A lone tyrosine sits on a strand at the binding site of this plasmid stabilization system protein from Hyphomicrobiales, beside helices that mix greasy side chains with charged ones. Here we compare variants of a 75-residue minibinder against that surface. All structures and binding outcomes are computed predictions, not measurements.

Target: MRTLRYTPRSVAQIDRALAYVAAESPRGASNIRARVLTILTMLRERPAAGRPTSRALVRRVVVTPYPYVLDYRVTATEIVVLRFRPAARRPPN

Starting binder: MKETIDFIVKSGADKAVEKMAKLPPEDLAYIVREFKKEGGKKSKDDSKYGLALLILESYLVDNPDVKAKVEEALK

Predicted structure:
Amino acid sequence: MRTLRYTPRSVAQIDRALAYVAAESPRGASNIRARVLTILTMLRERPAAGRPTSRALVRRVVVTPYPYVLDYRVTATEIVVLRFRPAARRPPN
Amino acid sequence: MKETIDFIVKSGADKAVEKMAKLPPEDLAYIVREFKKEGGKKSKDDSKYGLALLILESYLVDNPDVKAKVEEALK
Repeated sequence: MRTLRYTPRSVAQIDRALAYVAAESPRGASNIRARVLTILTMLRERPAAGRPTSRALVRRVVVTPYPYVLDYRVTATEIVVLRFRPAARRPPN
Repeated sequence: MKETIDFIVKSGADKAVEKMAKLPPEDLAYIVREFKKEGGKKSKDDSKYGLALLILESYLVDNPDVKAKVEEALK
């Protein structure tokens, strides 16, 4: 079973996202944290569930229902969280 | 215990996990309770407790035996 790891970049990005949400809604930030954990727990069992990216072994999941994406790398032993960012949407779409 | 909580909140993920791995389940349960309590408040440091809780919960997901003992201690 793969272990969960976080890069320093992903830690900083999650910190910023949770701080941004918590400023208006501590409960909202708690809900996002819980959803991220649920997704990462699922990824330990189904590492290929995310969409492939242009980078080998790197996949992306949307943190549904929240407007965030999480990029992760799958190794033989780890699920490595690489990035955590707002889902980019251009205003017309 | 306060010093331990402060270290976990301020540490990077790897250092926090190293510290958590040395704690008995009763101490981990206390920390979980405190992080959930502090993360439910509107304060400057709410995000730090939320992030620290995510890292702790990820450690527990990776260590089911420890998780079970923590859950028992929370009863």

Each trial changes the template, meaning the best binder so far.

## Trial 1: E57→K

Binder E57, on helix 4, forms a salt bridge with target R33 and rests against L37. Would E57→K hurt the binder's grip?

Prediction: Yes, it would weaken binding greatly. The variant has no reliable modelled pose, probably because lysine puts a positive charge beside the target's arginine.

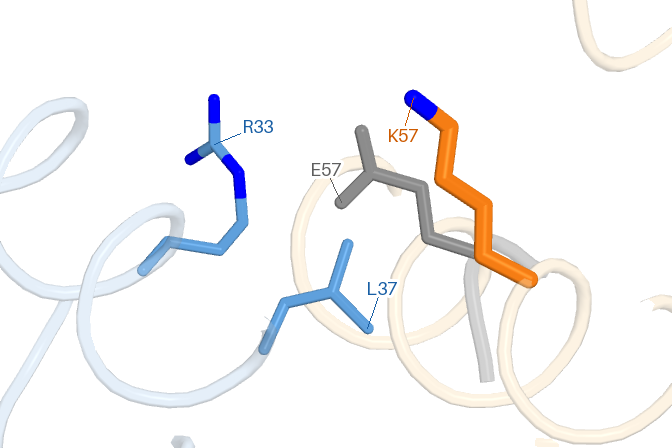
E57→K beside target R33 and L37, with the old side chain gray, the new one orange and target residues blue. In every panel, a dashed line is a polar contact in that particular model; only those that persist from model to model count as bonds in the text.

## Trial 2: S47→G and D62→N

On helix 4, S47 touches target L18 and A19. Binder D62 meets target T3, hydrogen-bonds to the L4 backbone and forms a salt bridge with R44. Do these changes weaken the interaction?

Prediction: No, it tightens, and this becomes the template. Binder N62 keeps the backbone bond without the salt bridge, while G47 only grazes target D15 and A19. Glycine may ease a close fit, but neither change is tested alone.

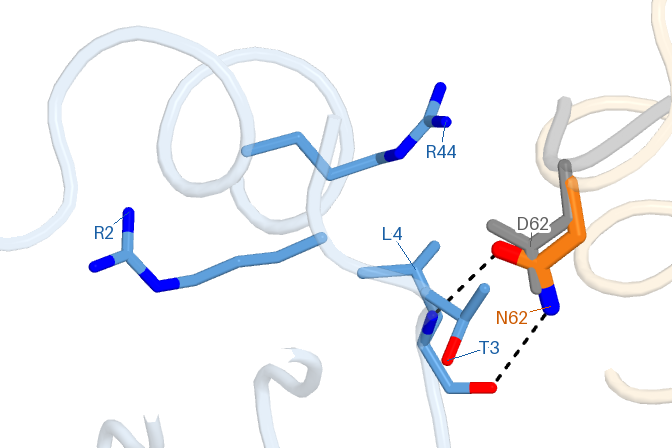
D62→N near target T3, L4 and R44.

## Trial 3: L51→I and N62→D

L51, on helix 4, lies against target V11, I14 and D15, while binder N62 holds target T3 and L4. After both changes, does the binder bind more or less avidly?

Prediction: Less avidly, it seems. I51 keeps the same partners and D62 regains its salt bridge, but binder V61 loses target L4 and a backbone hydrogen bond with R44. Those losses may contribute, though the contacts give no clear explanation.

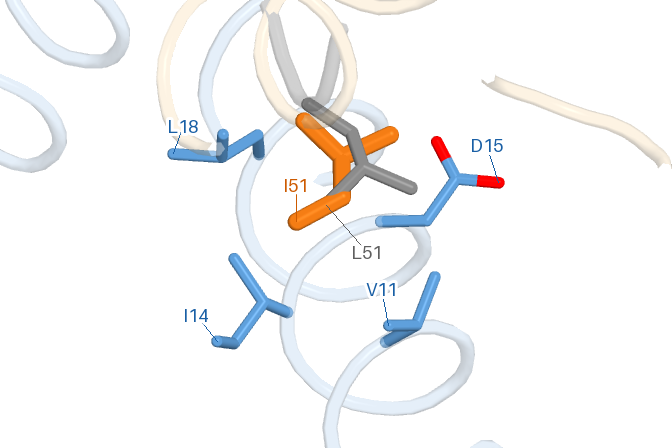
L51→I among target V11, I14, D15 and L18.

## Trial 4: L51→Y, L53→F and N62→Y

Along helix 4, L51 covers target V11, I14 and D15, L53 leans on target R33, and N62 meets the target's strand. Is a variant with aromatics at all three a stronger binder than the template?

Prediction: No, weaker. Y62 reaches target L40, R44 and I79, but Y51 loses target I14, and binder L54 and S58 no longer nestle against target Y6. The rings may nudge the helix out of its seat.

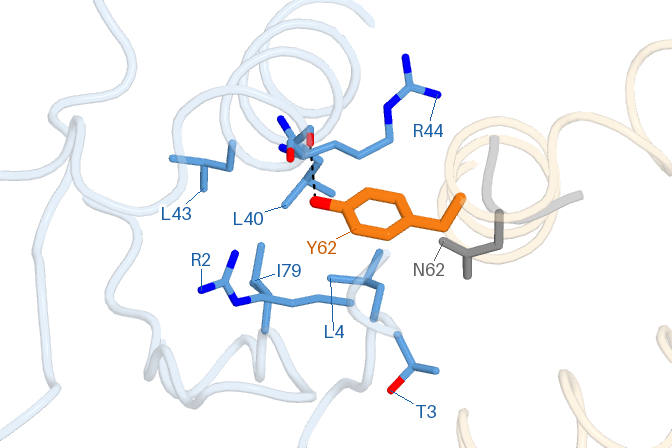
N62→Y near target L4, L40, R44 and I79.

## Trial 5: G40→Q, L51→G and L54→H

G40, on helix 3, skims target P26. Binder L51 covers the patch around target V11, and L54, on helix 4, sits among target Y6, I14, R33, V36 and L37. What is the net effect of changing all three?

Prediction: A large net loss in binding. H54 keeps its neighbours and hydrogen-bonds to target Y6, while G51 has only a backbone bond with target D15. These bonds probably cannot repay the loss of two hydrophobic leucines.

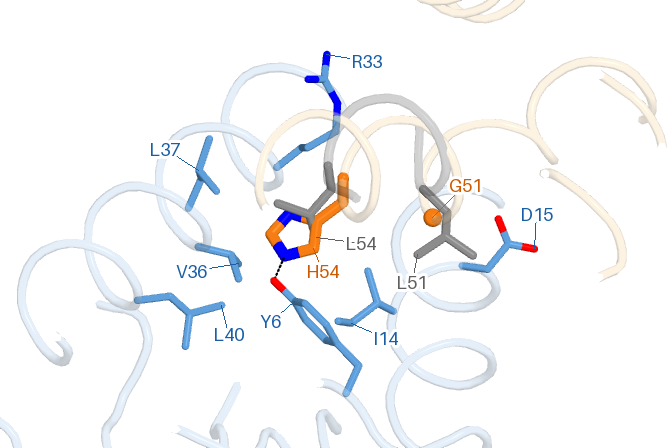
L54→H and L51→G with target Y6, I14, D15, R33, V36 and L37.

## Trial 6: L53→Y

Binder L53 lies against target R33. Is the effect of L53→Y on affinity positive, negative or null?

Prediction: Negative. Tyrosine still meets R33, and contacts appear elsewhere with target Y6, D15 and S30, although binder V61 loses target L4. The larger ring may shift the binder into a poorer fit.

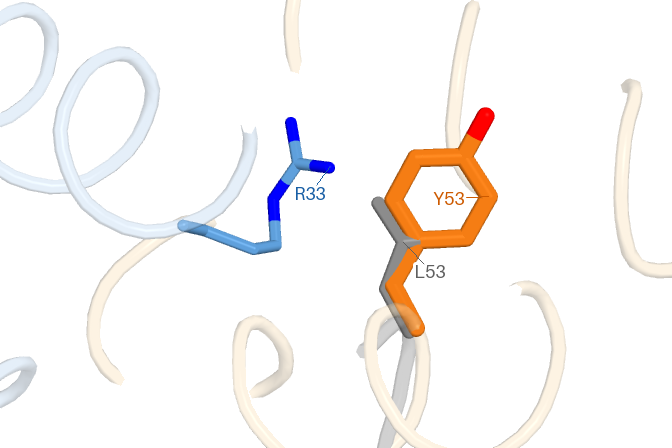
L53→Y beside target R33.

## Trial 7: K10→N, L51→I and N62→D

K10, on helix 1, has no lasting contact with the target. Binder L51 touches target V11, I14 and D15, and N62 bonds to the target's L4 backbone. Would these changes hurt the grip?

Prediction: No, they would improve it greatly, and all three enter the template. D62 pairs with target R44, binder K48 gains a backbone hydrogen bond with target D15, and V61 picks up target T41.

Only K10→N separates this variant from trial 3, so it makes the difference in this background. Its contacts do not explain why; an indirect effect on charge or helix placement is possible.

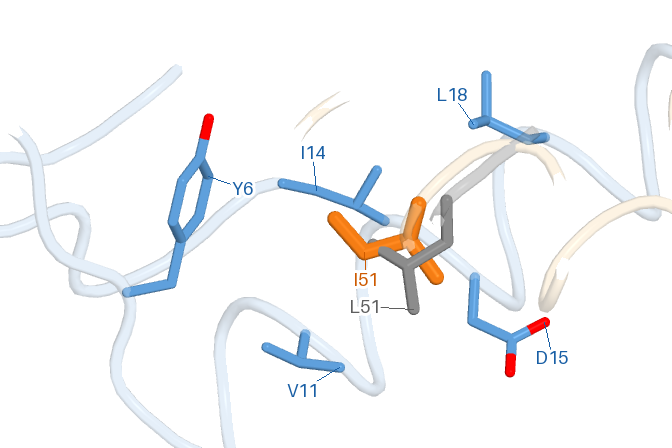
L51→I with target Y6, V11, I14, D15 and L18.

## Trial 8: L53→F

Binder L53 still rests on target R33. Does L53→F weaken the interaction?

Prediction: Yes, it weakens it. Phenylalanine keeps the same partner, so the contacts offer no explanation. Since tyrosine also fares worse, leucine's shape may suit this spot better than a flat ring.

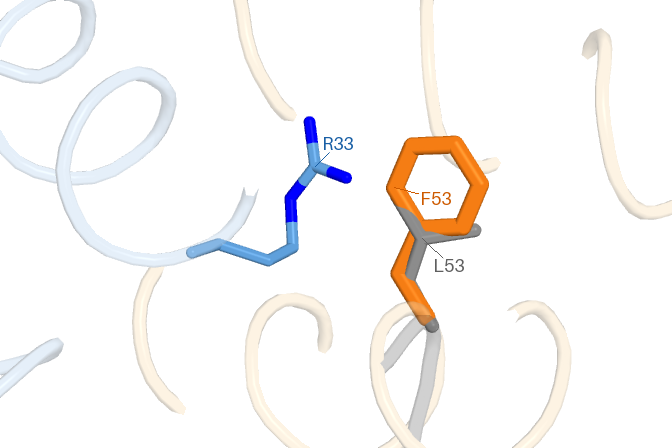
L53→F beside target R33.

## Trial 9: S58→R

S58, on helix 4, tucks against target L4 and Y6 and hydrogen-bonds to that tyrosine. After S58→R, does the binder bind more or less avidly?

Prediction: Far less avidly, it seems. No dependable pose emerges. Arginine is probably too long for serine's niche, and it brings positive charge near target R44.

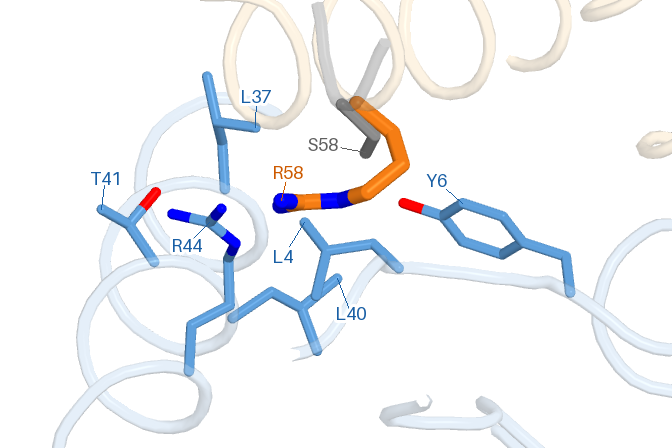
S58→R laid onto the template's pose, near target L4, Y6, L40 and R44.

## Trial 10: D14→L, I55→V and V61→K

D14, on helix 2, forms a salt bridge with target R5. On helix 4, I55 touches target Y6, and V61 meets target L37, T41 and R44. Is this variant a stronger binder than the template?

Prediction: No, far weaker, with no convincing bound arrangement. Removing a salt bridge, trimming a hydrophobic contact and placing lysine near an arginine could each contribute.

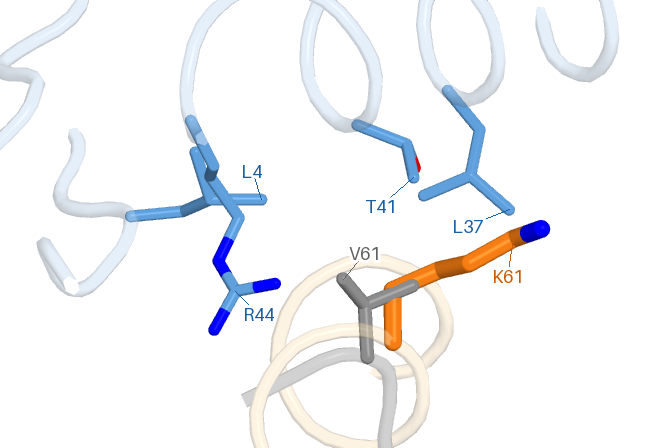
V61→K laid onto the template's pose, near target L4, L37, T41 and R44.

## Trial 11: L54→F, E57→Q and D62→N

Binder L54 fills the hollow beside target Y6, while E57 and D62 pair with target R33 and R44, respectively. What is the net effect of these changes?

Prediction: A large net loss. F54 keeps leucine's neighbours and Q57 hydrogen-bonds to target R33, but both salt bridges vanish and binder I55 loses target Y6. Weaker charge attraction and crowding are plausible causes.

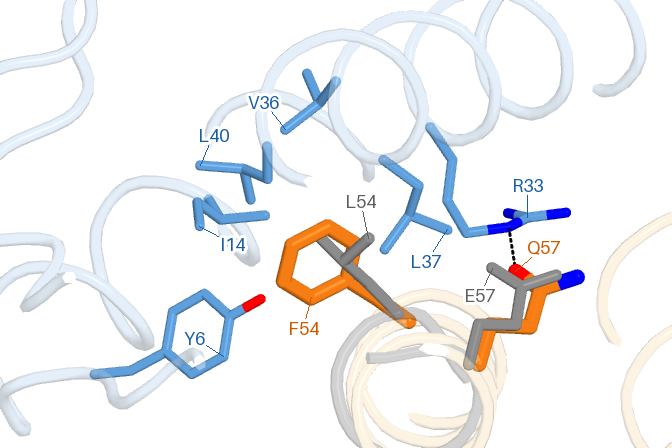
L54→F and E57→Q among target Y6, I14, R33, V36 and L37.

## Trial 12: G50→Q, S58→L and D62→Q

G50, on helix 4, brushes target L18 and R33. Binder S58 bonds to target Y6, and D62 to target L4 and R44. Is the effect of these changes on affinity positive, negative or null?

Prediction: Strongly negative. Q50 gains a hydrogen bond to target R33, but L58 trades target L4 and Y6 for L40, and Q62 lacks the salt bridge. Binder L54 also loses target I14, suggesting that the added bulk unseats the helix.

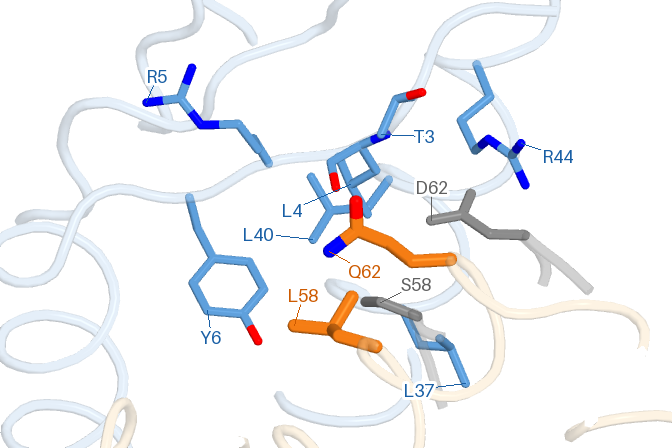
D62→Q and S58→L near target L4, Y6, L40 and R44.

## Trial 13: D46→A

D46, early in helix 4, sits against target A22. Would D46→A hurt the binder's grip?

Prediction: No, it would improve it, and the change joins the template. Alanine makes only glancing contact with A22. The likely benefit is removing a charge from beside a nonpolar side chain that cannot pair with it.

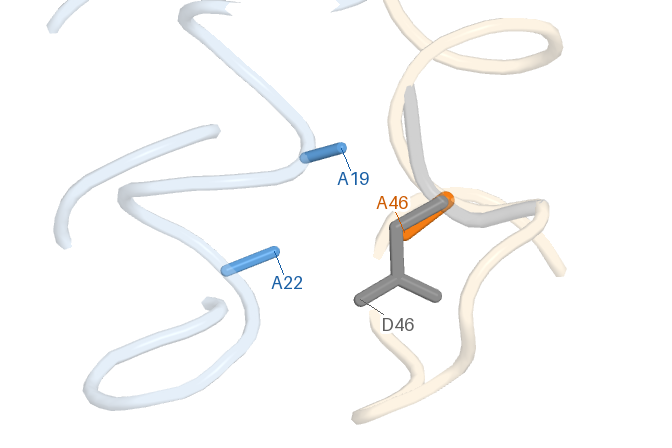
D46→A near target A19 and A22.

## Trial 14: G47→F and K48→R

On helix 4, G47 lightly contacts target D15, L18 and A19, and K48 shares a backbone hydrogen bond with target D15. Do these changes weaken the interaction?

Prediction: Yes, severely. F47 presses against target D15 and A19, but R48 lacks the hydrogen bond, and binder K42 and I51 lose target P26 and Y6, respectively. The ring may act as a wedge, though arginine could share the blame.

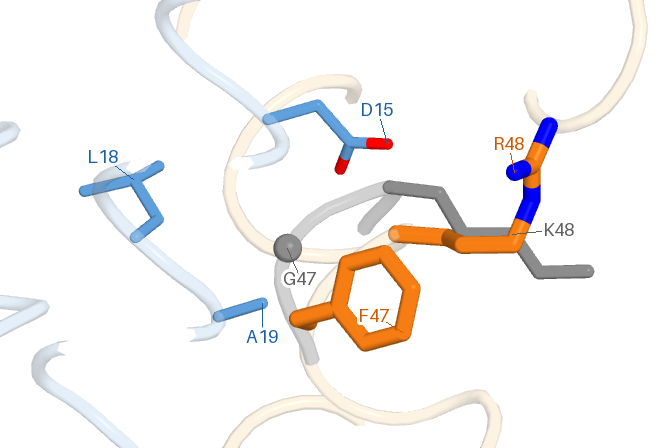
G47→F and K48→R facing target D15, L18 and A19.

## Trial 15: I51→F

In the current template, I51 touches target Y6, V11, I14 and D15. After I51→F, does the binder bind more or less avidly?

Prediction: Much less avidly, it seems. F51 loses target D15, and nearby binder L54 loses target Y6 and I14. The ring probably takes room that L54 needs to settle in.

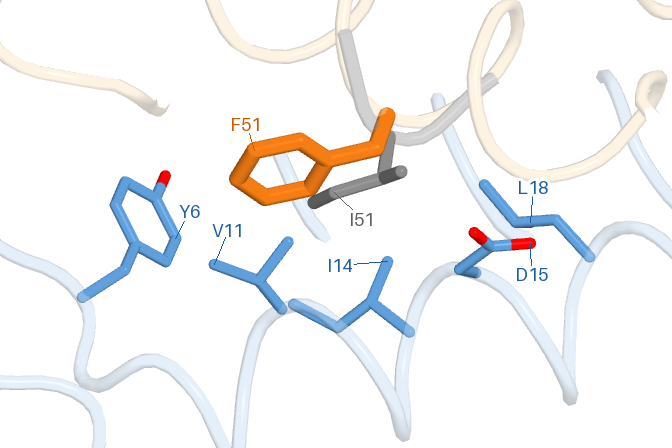
I51→F among target Y6, V11, I14, D15 and L18.

## Trial 16: K19→M and F35→L

Neither K19, on binder helix 2, nor F35, on helix 3, consistently touches the target. Is this variant a stronger binder than the template?

Prediction: No, about equivalent, so the template stays. The new side chains also make no lasting target contact, which probably explains the indifference.

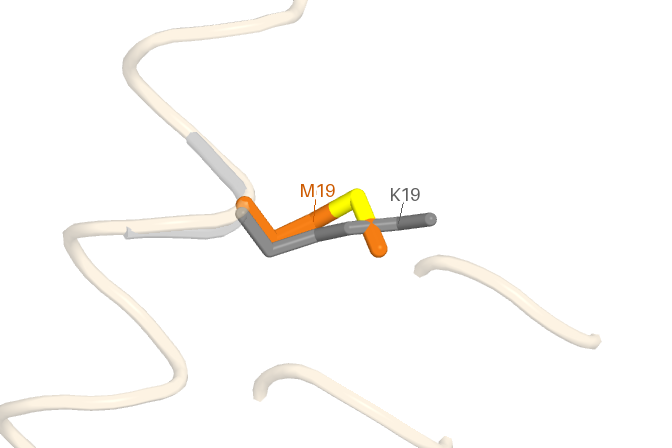
K19→M, with no target residue close enough to draw.

## What this target wants

The best design comes from trial 13: MKETIDFIVNSGADKAVEKMAKLPPEDLAYIVREFKKEGGKKSKDAGKYGIALLILESYLVDNPDVKAKVEEALK

It carries K10→N, D46→A, S47→G and L51→I, with position 62 back at aspartate, and is predicted to bind far better than the start.

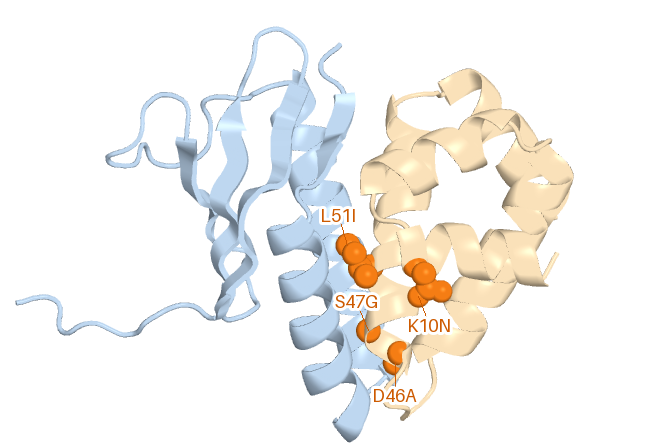
The final complex, with the target pale blue, the binder pale orange and side chains that differ from the start as orange spheres.

The predictions favor an interface carried by binder helix 4, with medium-sized aliphatic side chains. I51, L54 and I55 gather around target Y6, L53 lies along target R33, and V61 meets target L37, T41 and R44. Small, polar S58 supplies a hydrogen bond to the tyrosine.

Around that core, binder acids meet target arginines: E57 with R33, D14 with R5 and D62 with R44. The case is clearest for E57, whereas asparagine at 62 also appears in an improved variant. The favored designs keep binder positions 46 and 47 small and uncharged, and have asparagine at 10 for reasons the contacts leave open.

The predictions argue against aromatics at binder positions 51 and 53, lysine at 57 and arginine at 58. Combined changes also cast doubt on bulk at 47, rings at 54 and lysine at 61. New contacts appear to be worth little when they disturb the fit of the helix.